# Mutations in an antibody Fv against a LytTR family protein

The target was a LytTR family transcriptional regulator DNA-binding domain-containing protein from a Bacteroidota bacterium.

Target sequence: MAVPLTFRKNGFPYIRDGEDVLYAMAKDQNAILQFENGDQEMFGYRLNKFHQLVYLSNLFRRVHRSYLVKLCKVVNCKWLKAILANGEIIPLSRKGYKIVKKYLAMQKKQAALQDSSAS

Starting Fv, numbered sequentially along each chain: VH: QVQLQQPGAELVKPGASVKLSCKASGYTFTDALMNWVKQRPGQGLEWIGNIVPEGGNTNYNERFKSKATLTVDTSSSTAYMQLSSLTSDDSAVYYCARQSKETTGLDYWGQGTLVTVSA VL: EIVMTQAAPSVPVTPGESVSISCRSSKSLPELGGYSSLYWFLQRPGQSPQLLIYRISNRYSGVPDRFSGSGSGTAFTLRISRVEAEDVGVYYCLQSHLGILTFGAGTKLELK

All structures and binding outcomes here were predicted, and none was checked by experiment.

## Heavy V52->Q and K101->R

Heavy V52 lay against target Q52 and Y55, and heavy K101 against target L56 and S57. Predicted binding improved relative to the start, and this mutant became the working design.

Both new residues kept those contacts. Heavy Q52 added a hydrogen bond to the target Q52 backbone, and heavy R101 a salt bridge to target E19. Either could explain the gain.

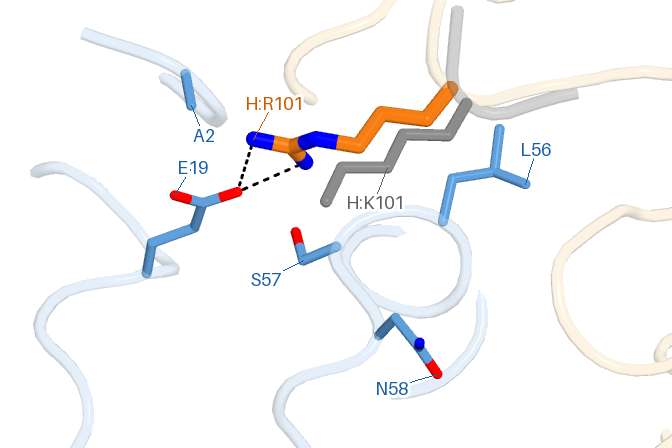
Heavy K101->R near target E19, L56 and S57, with the old side chain gray, the new one orange and target residues blue. Throughout, dashed lines are the polar contacts of just the one model drawn; the discussion ignores those that don't recur across predictions.

## Heavy T30->S, P53->S and R101->S

The heavy T30 backbone hydrogen-bonded to target Y55, heavy P53 rested on that tyrosine, and heavy R101 paired with target E19. The modelled interaction suffered badly.

No reliable pose emerged. Serine offers neither arginine's charge nor proline's rigidity, and either loss may have mattered.

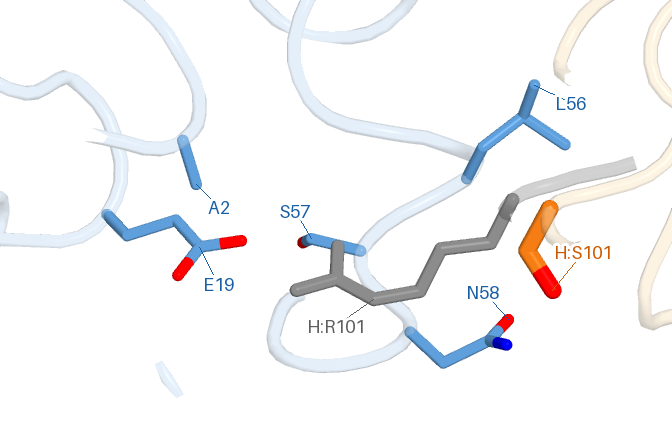
Heavy R101->S near target E19, L56 and S57.

## Heavy N57->F, R101->K and T104->N

Heavy N57 hydrogen-bonded to target Q52 and the N48 backbone, heavy R101 paired with target E19, and heavy T104 grazed target L56. When these mutations were introduced, the computed verdict was severe impairment.

The Fv could not be placed with confidence. Lysine had served at heavy 101 initially, so suspicion fell more on the other mutations, especially phenylalanine, whose side chain cannot replace asparagine's hydrogen bonds.

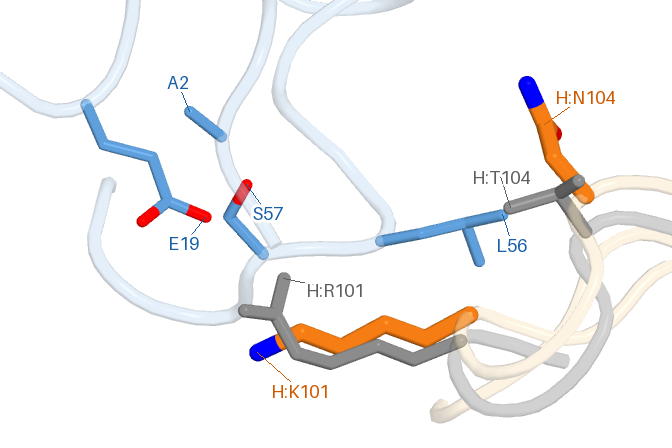
Heavy R101->K and T104->N near target E19, L56 and S57.

## Heavy L33->M and N59->S, light Y35->N

Heavy L33 contacted target Y55 and L56, heavy N59 hydrogen-bonded to target K49 and touched Q52, and light Y35 lay against target L53. Together the mutations seemed favorable to predicted binding, and they entered the working design.

Heavy M33 kept leucine's contacts, and heavy S59 hydrogen-bonded to target Q52, which lost its bonds to heavy N57 and T58. Light N35 stayed against target L53 and formed a backbone-to-backbone hydrogen bond with target P4. The new bonds may have outweighed the lost ones.

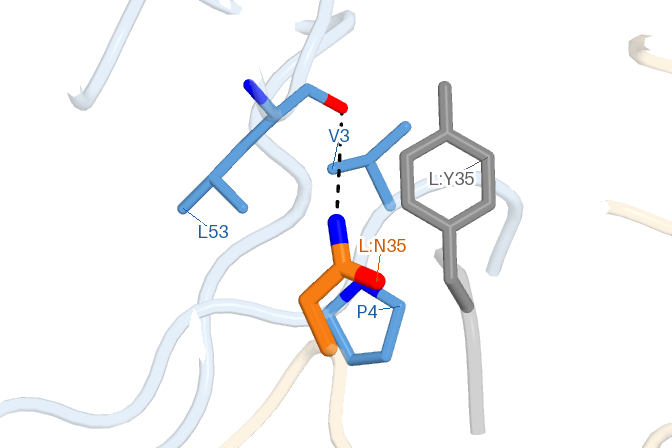
Light Y35->N near target V3, P4 and L53, with the old binder laid onto the new pose.

## Heavy D31->N, Q99->W and R101->F

Heavy D31 hydrogen-bonded to target N58, heavy Q99 brushed target L56, and heavy R101 bridged to target E19. With the mutations in place, predicted binding fell sharply.

There was no trustworthy pose to inspect. Phenylalanine cannot form the salt bridge, and two new aromatic side chains may have crowded CDR-H3.

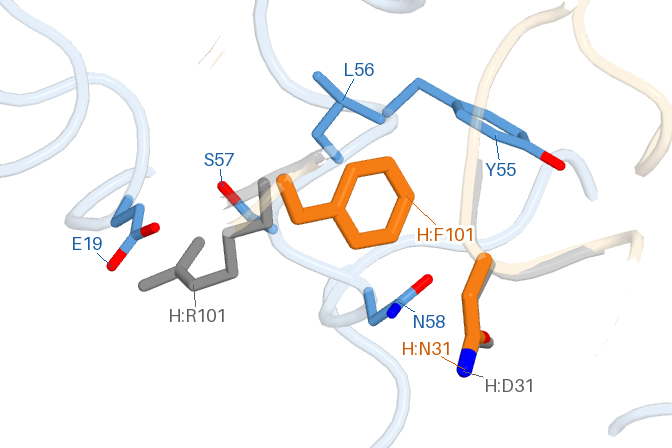
Heavy R101->F and D31->N, laid onto the earlier pose, near target E19, L56 and N58.

## Heavy N57->Q, S59->G and T104->I

Heavy N57 hydrogen-bonded to the target N48 backbone and heavy S59 to target Q52, while heavy T104 skimmed target L56. Computed binding weakened greatly relative to the working design.

Heavy Q57 and I104 preserved the old contacts. Glycine, lacking a hydroxyl, lost the bond to target Q52, and the light G34 backbone lost its bond to target T6. These losses plausibly contributed.

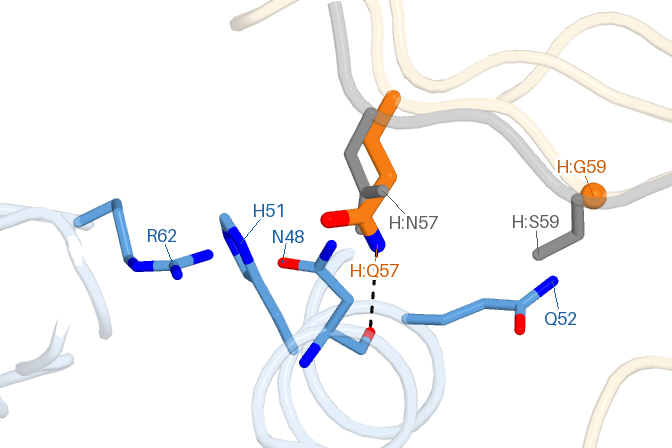
Heavy N57->Q and S59->G near target N48, H51, Q52 and R62.

## Heavy T30->Y and S100->W, light N35->I

Backbone hydrogen bonds joined heavy T30 to target Y55 and light N35 to target P4, while heavy S100 hardly reached target L56. The predicted interaction suffered.

Heavy Y30 kept its bond and added one to target R61, heavy W100 stayed peripheral, and CDR-H2 gained contacts with target H51. However, the light chain lost its bonds to target P4 and T6 and its packing against L53 and Y45, which probably cost more than the heavy chain gained.

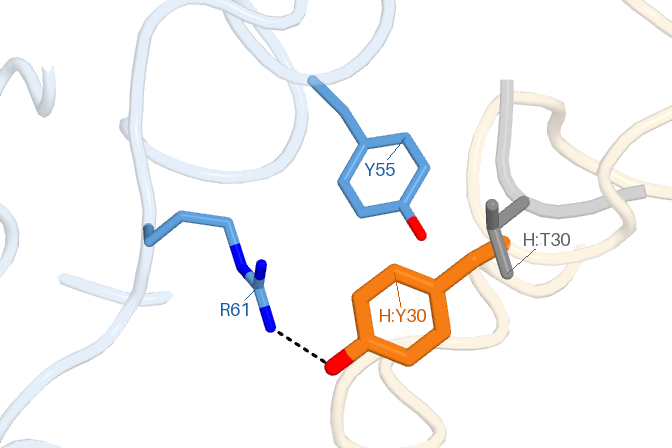
Heavy T30->Y near target Y55 and R61.

## Heavy E54->K, light P30->R

Heavy E54 held target Y55 through packing and a backbone hydrogen bond, while light P30 had no lasting contact. With these mutations, the predicted verdict was impairment.

Heavy K54 still held target Y55 but brought its positive charge beside target R61. Repulsion was the likely cause, since light R30 remained unengaged.

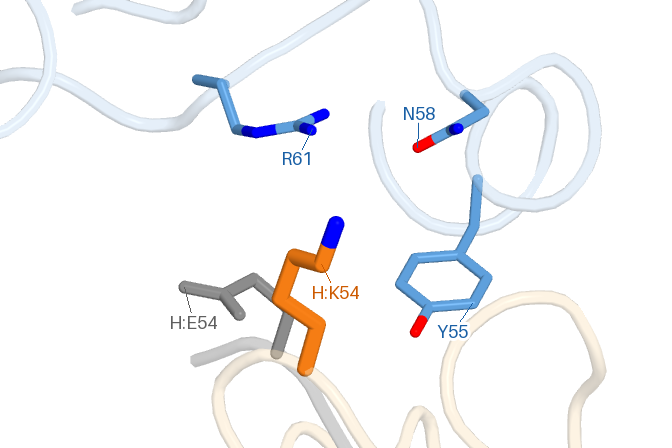
Heavy E54->K near target Y55, N58 and R61.

## Heavy T104->Y, light E31->Q

Heavy T104 grazed target L56, and light E31 had no regular partner. The pair seemed inconsequential for predicted binding and was not kept.

Heavy Y104 lay against target M1 and L56 and hydrogen-bonded to the S57 backbone, while light Q31 brushed target P4 and I15. Light G34 lost its bond to target T6, perhaps cancelling the gain.

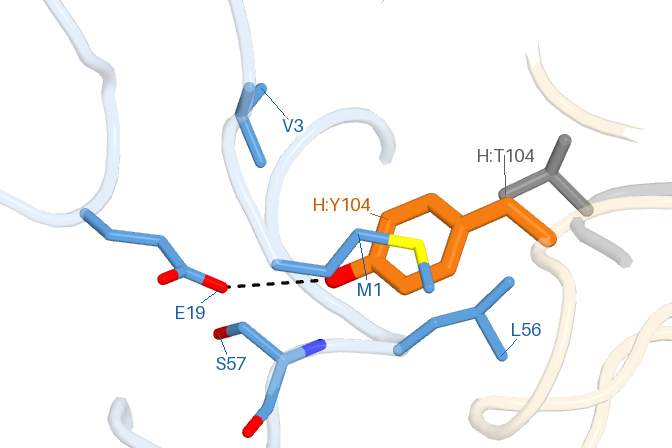
Heavy T104->Y near target M1, L56 and S57.

## Heavy M33->Q, N57->W and S100->F

Heavy M33 rested on target Y55 and L56, heavy N57 bonded to the target N48 backbone, and heavy S100 skimmed target L56. With these mutations in place, modelled binding fell steeply.

No dependable pose was found. Polar glutamine may have suited the hydrophobic patch poorly, and tryptophan may have been too bulky at heavy 57.

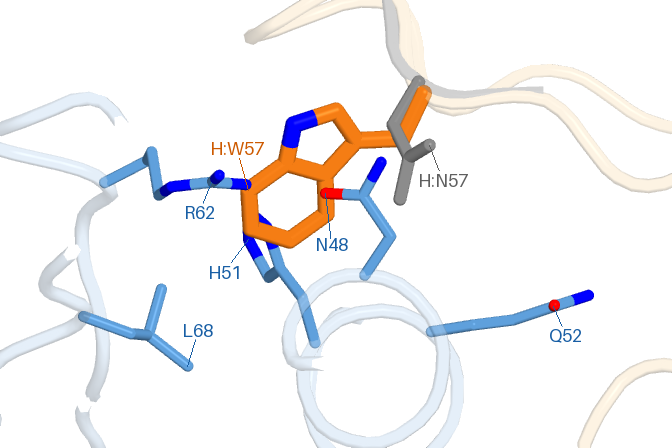
Heavy N57->W, laid onto the earlier pose, near target N48, H51, Q52 and R62.

## Heavy P53->Y and S59->T, light G33->E

Heavy P53 sat against target Y55, heavy S59 hydrogen-bonded to target Q52, and light G33 brushed target T6. Predicted binding weakened relative to the working design.

Heavy T59 kept the bond and added packing, but heavy Y53 scarcely met target Y55, and light E33 found no stable partner. Losing proline's fit was a plausible cause.

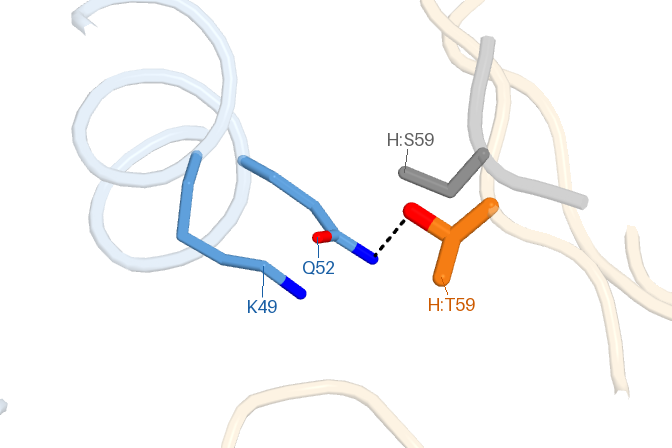
Heavy S59->T near target K49 and Q52.

## Heavy Q52->L, N57->Q and S100->V

Heavy Q52 by now only rested on target Y55, heavy N57 bonded to the target N48 backbone, and heavy S100 grazed target L56. The modelled interaction benefited, and this mutant became the working design.

Heavy L52 lay against both target H51 and Y55, while heavy V100 remained marginal. Heavy Q57 kept its hold on target N48 and added hydrogen bonds to H51 and R62. Glutamine had not made these bonds in the mutant containing heavy S59->G, so its extra reach apparently depended on its neighbors.

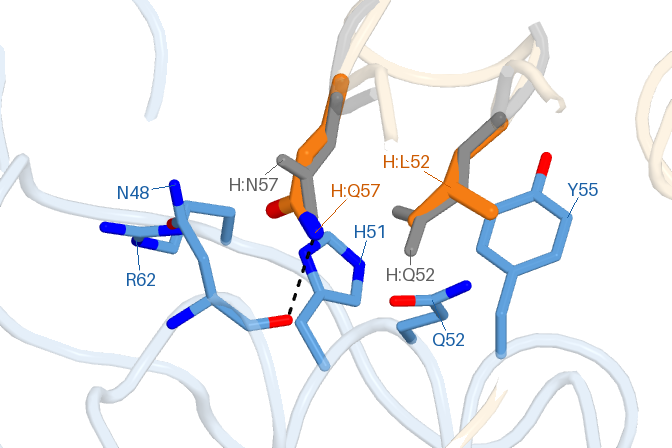
Heavy N57->Q and Q52->L near target N48, H51, Y55 and R62.

## Heavy D31->S and S59->N

Heavy D31 now only brushed target L56 and N58, and heavy S59 hydrogen-bonded to target Q52. The computed verdict was essentially no change, and the working design stood.

Heavy S31 stayed at the margin, and heavy N59 packed against target Q52 without the bond. That packing may have compensated.

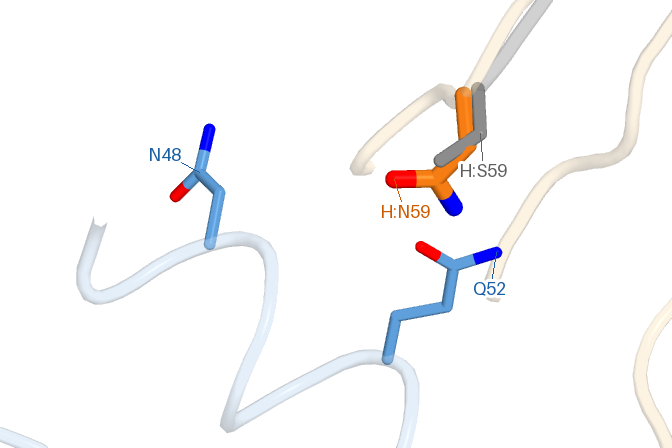
Heavy S59->N near target N48 and Q52.

## Heavy L52->E, light L98->Y and G99->F

Heavy L52 contacted target H51 and Y55, and light L98 target Y45. The backbones of light L98 and G99 hydrogen-bonded to target K49 and Q52, respectively. The mutations seemed highly unfavorable to predicted binding.

The pose was too uncertain to read. Burying a charge at heavy 52 or crowding CDR-L3 with rings could each have been responsible.

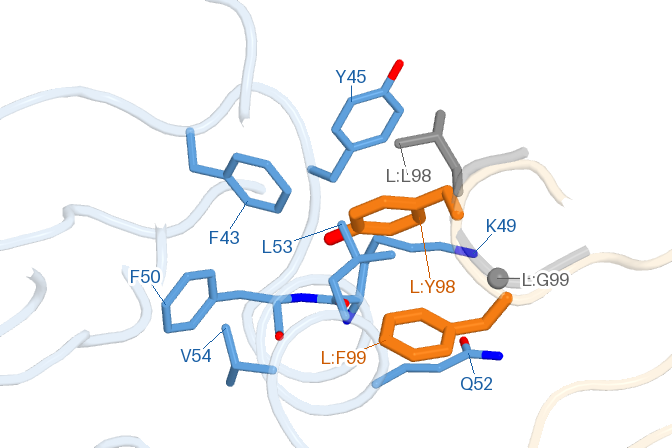
Light L98->Y and G99->F, laid onto the earlier pose, near target Y45, K49 and Q52.

## The resulting design

The best design carried heavy L33->M, V52->L, N57->Q, N59->S, S100->V and K101->R, plus light Y35->N. It was predicted to bind far better than the start, with a confidently modelled interface.

Final sequence: VH: QVQLQQPGAELVKPGASVKLSCKASGYTFTDAMMNWVKQRPGQGLEWIGNILPEGGQTSYNERFKSKATLTVDTSSSTAYMQLSSLTSDDSAVYYCARQVRETTGLDYWGQGTLVTVSA VL: EIVMTQAAPSVPVTPGESVSISCRSSKSLPELGGNSSLYWFLQRPGQSPQLLIYRISNRYSGVPDRFSGSGSGTAFTLRISRVEAEDVGVYYCLQSHLGILTFGAGTKLELK

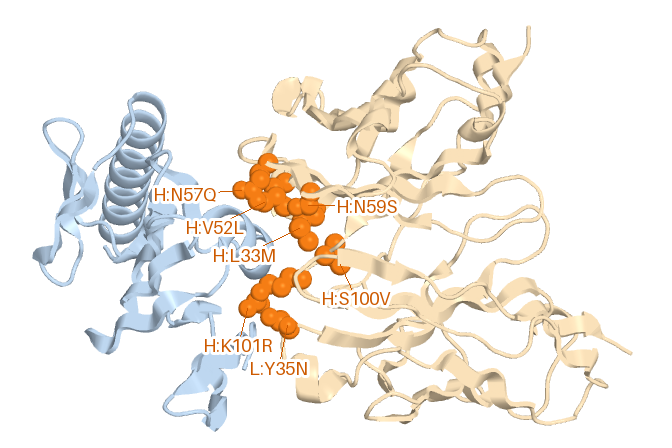
The final complex, with the target pale blue, the binder pale orange and side chains that differ from the start as orange spheres.

## What the predictions favored

The interface centered on target H51, Q52, Y55 and L56. The predictions favored nonpolar side chains against this helical patch: methionine at heavy 33, leucine at heavy 52 and proline at heavy 53. Around them, they favored glutamine at heavy 57 for target N48, H51 and R62, serine or asparagine at heavy 59 for target Q52, and arginine at heavy 101 for target E19. Backbone hydrogen bonds from heavy T30 and E54 and light L98 and G99 completed the site.

Because mutations came in groups, the things to avoid were inferred: aromatics at heavy 57 or light 98 and 99, glycine at heavy 59, an acid at heavy 52, a positive charge at heavy 54, an uncharged heavy 101, and heavy-chain gains made at the expense of light-chain contacts.